The target was a DUF1344 domain-containing protein from Hyphomicrobiales, and the sequence used may represent just one domain of it. Its binding site combined beta strands and loops, offering charged side chains, nonpolar surface and exposed backbone.

Target sequence: MIGLVGLCSLAGLQATSAHAASVTNQNGEPHTLAVTEDGVKSELVVGAGETLTFCLTGCFITLPNGDRAALAGPESVELVGDGAIINR

Starting binder, a nanobody (VHH): EVQLVESGGGLVQPGRSLTLSCAASGFAVSINPMGWYRQAPGKQRELVAAIYGDGTVYADSVKGRFTISRDNAKNSIYLQMNSLRPEDTALYYCAADLVDSPSDAYWGQGTQVTVSS

Here is the predicted structure of the unmutated complex.
């Protein structure tokens, strides 16, 4: 059981980022979410039914349909069709 | 040329208020996502507040104390900071994620806010 903890020896600092967002892809195929976090644009591919944590310090997102939104961090995003439901 | 110029930072006592301003040029604040970020020493830069369309979002740590607003006629956004605490001490940045640009977000140079007795 000690070996499990060894991978987390530096994890204590990362636990201070408690307000990350989550995204769940409710579609049957992968969808891509564009994310601007700390001013840097990237793409997040979310597999069918997959839930990922992202947006650790807040971000702007662009949905597959082109709509944009701002996230403060603790939101839950559900990808449905080419859009999303954002639970604040 | 896209520019963001922050102002309004300073040294204040706990419990006091400050208003930060961000004057934008080269784009319209009315149609682009904009926000205030802050970075305290030794910490990651974090989103404090954002505005896009009629919607606003706030970090949990500032809800009820800070208010973001926009003045389209002055092409500016503001951050009203009330009930300031020492943990609000940080370099505050204005940022814009332009809808018509493929580039990363644009940033101002930052304005320092220090809350100390």
């Amino acid at each position: 059981m000690i070996g499990l903890v060894g991978l987390c020896s530096l994890a204590g600092l990362q636990a201070t980022s408690a307000h990350a967002a989550s995204v769940t892809n409710q579609n049957g195929e992968p969808h891509t979410l564009a994310v601007t976090e700390d001013g840097v644009k990237s793409e997040l591919v979310v597999g069918a039914g997959e839930t990922l944590t992202f947006c650790l310090t807040g971000c702007f997102i662009t949905l597959p349909n082109g709509d944009r939104a701002a996230l403060a961090g603790p939101e839950s995003v559900e990808l449905v069709g080419d859009g999303a439901i954002i639970n604040r | 040329e896209v520019q963001l110029v922050e102002s309004g930072g300073g040294l204040v006592q706990p419990g006091r208020s400050l208003t930060l301003s961000c004057a934008a040029s080269g784009f319209a604040v009315s149609i682009n996502p904009m926000g205030w970020y802050r970075q305290a020493p030794g910490k990651q830069r974090e989103l404090v507040a954002a505005i896009y369309g009629d919607g606003t979002v706030y970090a949990d740590s500032v809800k009820g104390r800070f208010t973001i607003s926009r003045d389209n006629a002055k092409n500016s956004i503001y951050l009203q900071m009330n009930s300031l605490r020492p943990e609000d001490t940080a370099l505050y940045y204005c940022a814009a994620d332009l809808v018509d640009s493929p580039s990363d977000a644009y940033w101002g140079q930052g304005t320092q806010v220090t809350v100390s007795s």

Residues are numbered sequentially along each chain, not by an antibody scheme. All structures and changes in binding described here were computed rather than measured.

At the start, the binder's CDR3 loop lay along target residues Thr36 and Gly39 to Lys41, with binder Asp97 forming salt bridges to target Lys41 and Arg68. CDR1 and CDR2 covered the target's Phe60, Arg68, Ala70 and Ala72, while the framework met its Asp38, Gly39, Thr57 and Gly58. Each trial made one swap in the template, meaning the best design so far, and was judged against it.

Trial 1 was S103K, in CDR3, where Ser103 made a backbone hydrogen bond to target Lys41. Predicted affinity was essentially unchanged, and the template was kept. Lysine made the same bond, as one might expect of a contact that uses the main chain.

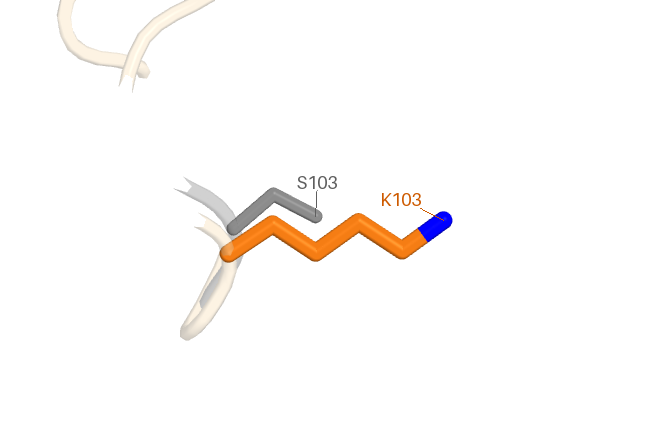
S103K is shown with the old side chain in gray and the new in orange; target residues, blue in close-ups, are too distant to appear here. Throughout, dashed lines are the polar contacts of just the one model drawn; a bond that most other predictions lack is treated as absent in the text.

Trial 2, Y52K, replaced a CDR2 tyrosine that rested against target Arg68. The variant underperformed in silico and was dropped. Its pose could not be modelled reliably, but trading an aromatic ring for a positive charge beside an arginine plausibly cost packing and added repulsion.

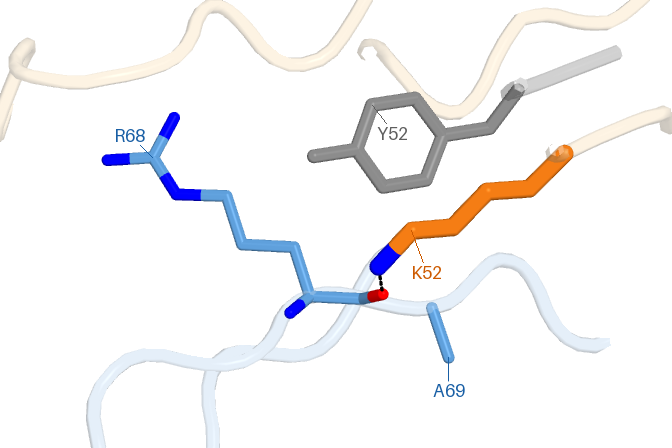
Y52K is shown with target Arg68 and Ala69.

In trial 3, S101K changed another CDR3 serine whose backbone bonded to target Lys41. The swap was computed to be neutral and was not retained. The bond persisted with lysine, again suggesting that the side chain mattered little.

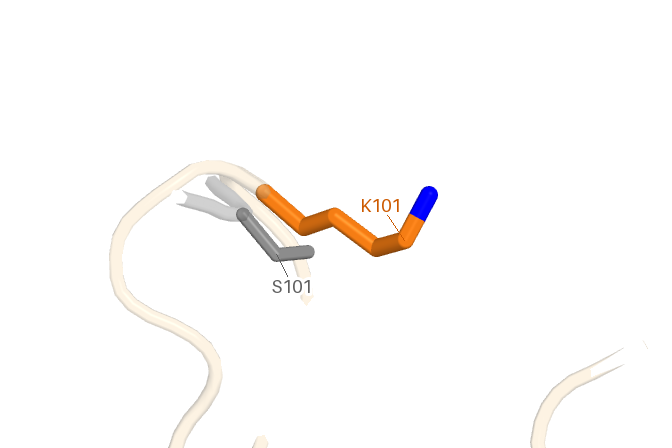
S101K is shown with no target residue near enough to draw.

Trial 4, S103I, put a branched, nonpolar residue in place of Ser103, with its backbone bond to target Lys41. It performed on a par with the template in silico, so the template stayed. The modelled pose was too uncertain to say whether the bond survived.

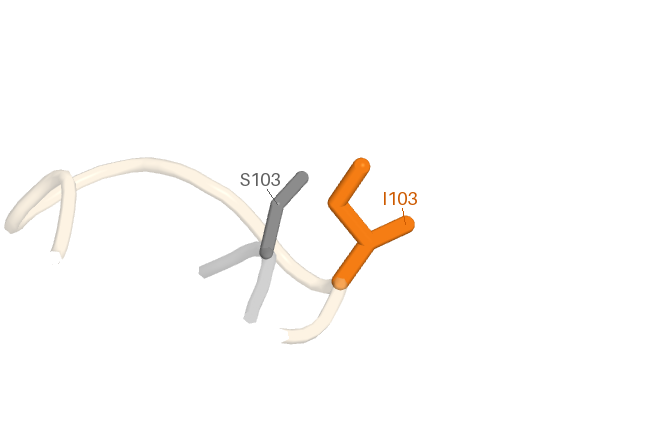
S103I appears without nearby target residues.

Trial 5 was P102E, at a CDR3 proline that only grazed target Lys41. Predicted affinity held steady, and the swap was set aside. Glutamate also just brushed the lysine, forming no salt bridge, while binder Ser103 lost its backbone bond to that residue. Opposite charges probably need closer contact than this to help.

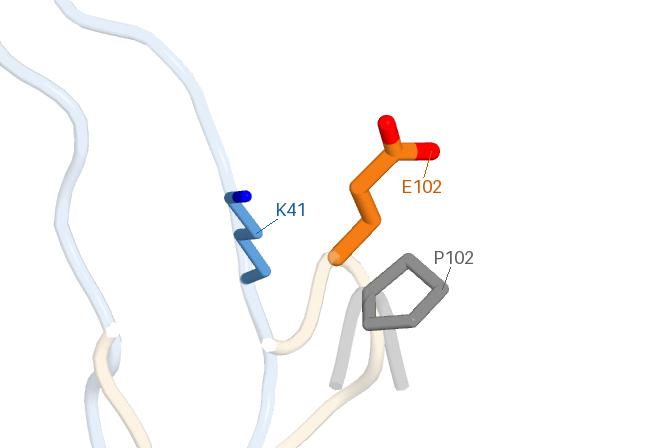
P102E is shown beside target Lys41.

Trial 6, L98E, altered a CDR3 leucine in marginal contact with target Lys41 and Arg68. The variant was expected to bind about as well as the template and was not adopted. Glutamate kept only a faint contact with Lys41, apparently too peripheral to pair with either positive charge.

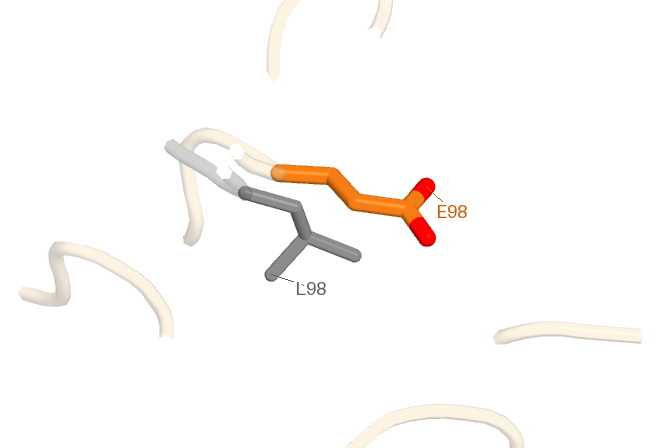
L98E is shown with no target residue in drawing range.

Trial 7 tried P102Q at the proline on the fringe of target Lys41. There was no appreciable change in predicted affinity, and the template stood. Glutamine touched the lysine just as lightly, consistent with a position that contributed little.

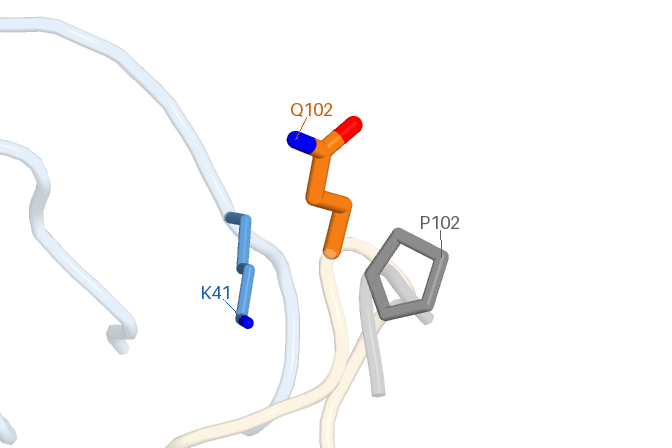
P102Q is shown with target Lys41.

In trial 8, Y52W exchanged the tyrosine lying against target Arg68 for a larger aromatic residue. Predicted affinity increased, and this design became the template. Trp52 hydrogen-bonded to the backbone of target Arg68 and lay over Ala69 and Ala70. Tryptophan offers both a broad ring and an NH donor, which likely suited a strand where small side chains left the backbone accessible.

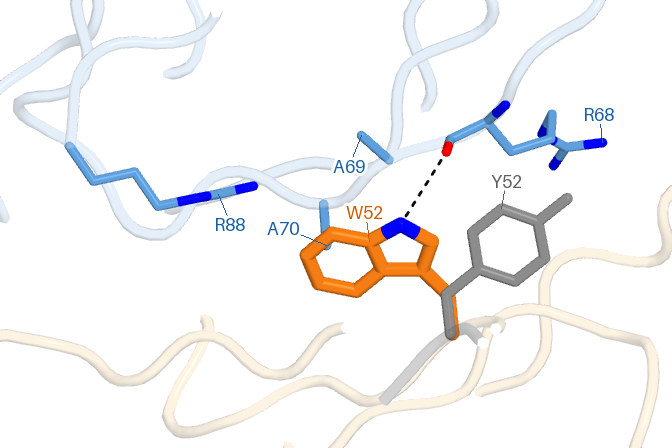
Y52W is shown with target Arg68, Ala69, Ala70 and Arg88.

Trial 9, G53P, changed the neighboring CDR2 glycine, which had no consistent contact with the target. The variant outperformed the template in silico, so Pro53 was carried forward with Trp52. Proline made no stable contact in this trial either, leaving the gain unexplained by contacts. One possibility is that its ring restrained the loop in a shape suited to binding.

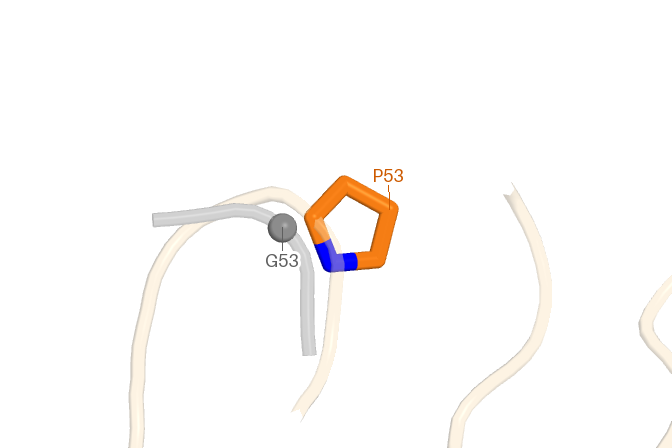
G53P appears with no target residue close enough to draw.

Trial 10 was P102G, removing the ring of the CDR3 proline that skimmed target Lys41. The computed effect was negligible, and the swap was left behind. Glycine remained in slight contact with the lysine, suggesting that rigidity here was dispensable.

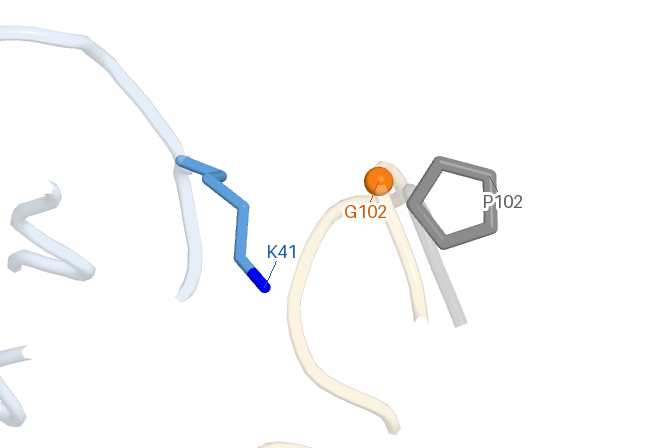
P102G is shown next to target Lys41.

Trial 11, V99I, added a carbon to a CDR3 valine that leaned on target Arg68. Predicted affinity stayed about level, and valine was retained. Isoleucine leaned on the same arginine, so its extra bulk seemingly added little. Elsewhere, binder Arg45 lost a backbone hydrogen bond to target Thr57.

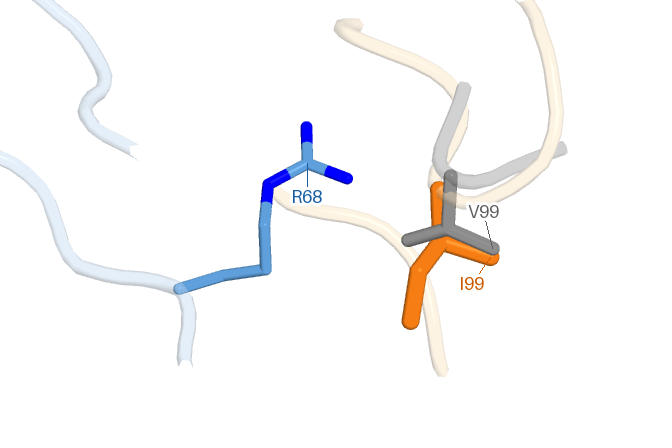
V99I is shown with target Arg68.

In trial 12, S103E placed a negative charge where serine's backbone bonded to target Lys41. The variant roughly matched the template in silico and did not replace it. The backbone bond remained, and no salt bridge appeared. With positive, nonpolar and negative residues faring alike, this position seemed indifferent to side-chain chemistry.

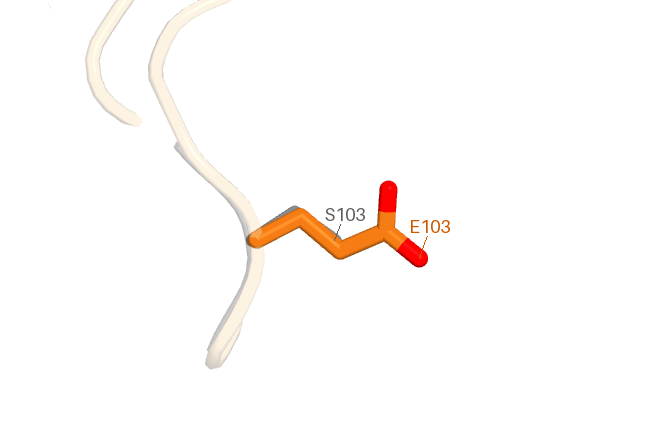
S103E is shown without any target residue in range.

Trial 13, A59S, added a hydroxyl to a CDR2 alanine in glancing contact with target Ala72. It was computed to be neither favorable nor unfavorable and was not kept. Serine's contact was equally slight, probably because the position lay at the rim of the interface.

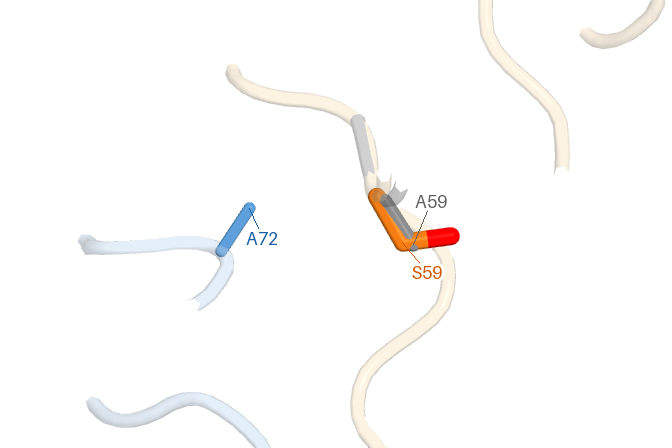
A59S is shown beside target Ala72.

Trial 14 was D104W. In CDR3, Asp104 sat against target Gly39 and Val40 and hydrogen-bonded to the backbone of Lys41. Predicted affinity decreased, so aspartate stayed. Tryptophan lost that bond and made only glancing contact with all three residues. Binder Ser101 and Ser103 rearranged their hydrogen bonds to target Lys41, and binder Val99 came away from target Arg68. The bulky ring probably could not fit where a short hydrogen-bond acceptor had, shifting the loop.

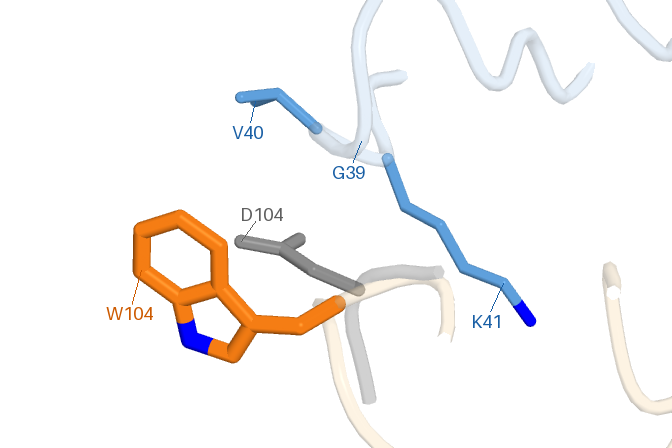
D104W is shown with target Gly39, Val40 and Lys41.

Trial 15, P33D, replaced a CDR1 proline nestled against target Phe60 and Arg68. The variant was expected to be a stronger binder and became the template. Asp33 kept both contacts and added a salt bridge to Arg68. That arginine also gained a hydrogen bond from the backbone of binder Ile31 and contact with binder Trp52. Unlike the glutamates tried in CDR3, this acid occupied a position already pressed against a positive side chain, which likely explains the benefit.

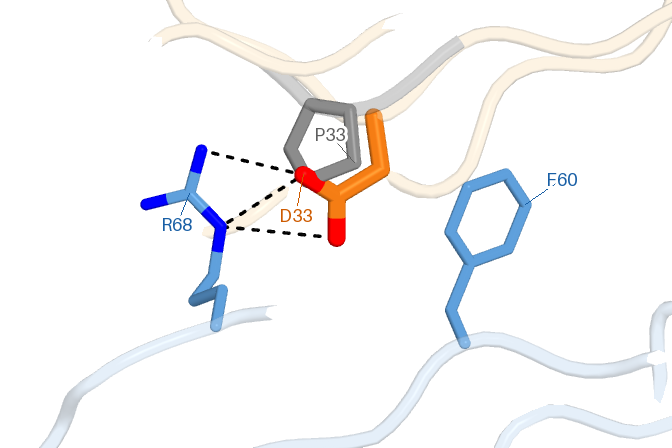
P33D is shown with target Phe60 and Arg68.

In trial 16, V57D put aspartate in place of a CDR2 valine that rested on target Ala70. Predicted affinity decreased sharply, and the swap was discarded. No dependable pose emerged, so the new contacts were unknown. A charge may have been costly to shield from water on this nonpolar patch, and nearby target Glu75 may have repelled it.

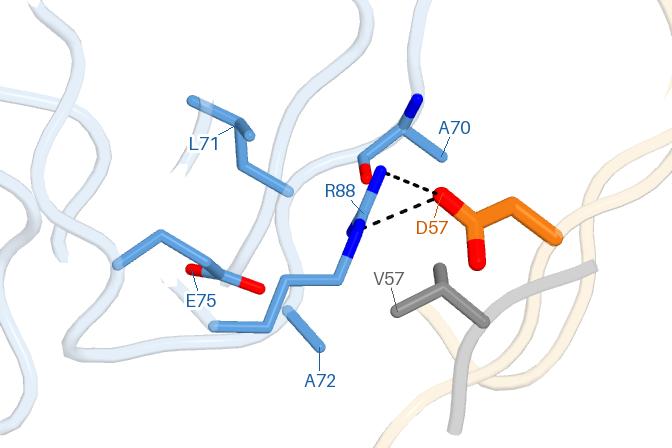
V57D is shown with target Ala70, Leu71, Ala72, Glu75 and Arg88.

The best design overall was P33D/Y52W/G53P. It far outperformed the starting nanobody in silico, and its interface was predicted with confidence. In this final model, binder Pro53 also lay against target Arg68.

Final sequence: EVQLVESGGGLVQPGRSLTLSCAASGFAVSINDMGWYRQAPGKQRELVAAIWPDGTVYADSVKGRFTISRDNAKNSIYLQMNSLRPEDTALYYCAADLVDSPSDAYWGQGTQVTVSS

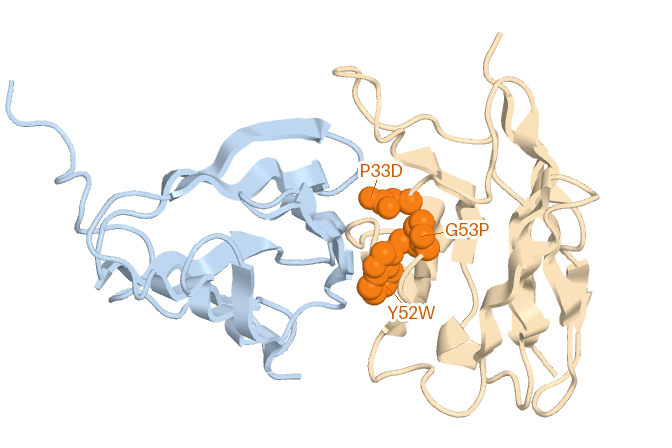
The final complex is shown with the target in pale blue, the binder in pale orange and the P33D/Y52W/G53P side chains as orange spheres.

The predictions favored a binder that surrounded target Arg68 and covered the strand beside it. That meant aspartate at binder position 33 for a salt bridge, tryptophan at 52 for packing and a hydrogen bond, proline at 53, perhaps for loop shape, and a nonpolar valine at 57 against target Ala70. In CDR3, they favored keeping the short Asp104 bonded to the backbone of target Lys41.

Other parts of the modelled interface were never varied, so their importance was untested. Binder Asp97 and Arg45 formed salt bridges with target Lys41 and Asp38, respectively, and binder Leu47 and Ala105 paired backbones with target Thr57 and Gly39. Binder Ala50 met target Phe60, and binder Trp107 covered target Asp38 and Gly39.

The swaps tried at binder positions 59, 98, 99 and 101 to 103 made little predicted difference. The changes the predictions argued against were a positive lysine at 52, a bulky tryptophan at 104 and, above all, a negative aspartate at 57.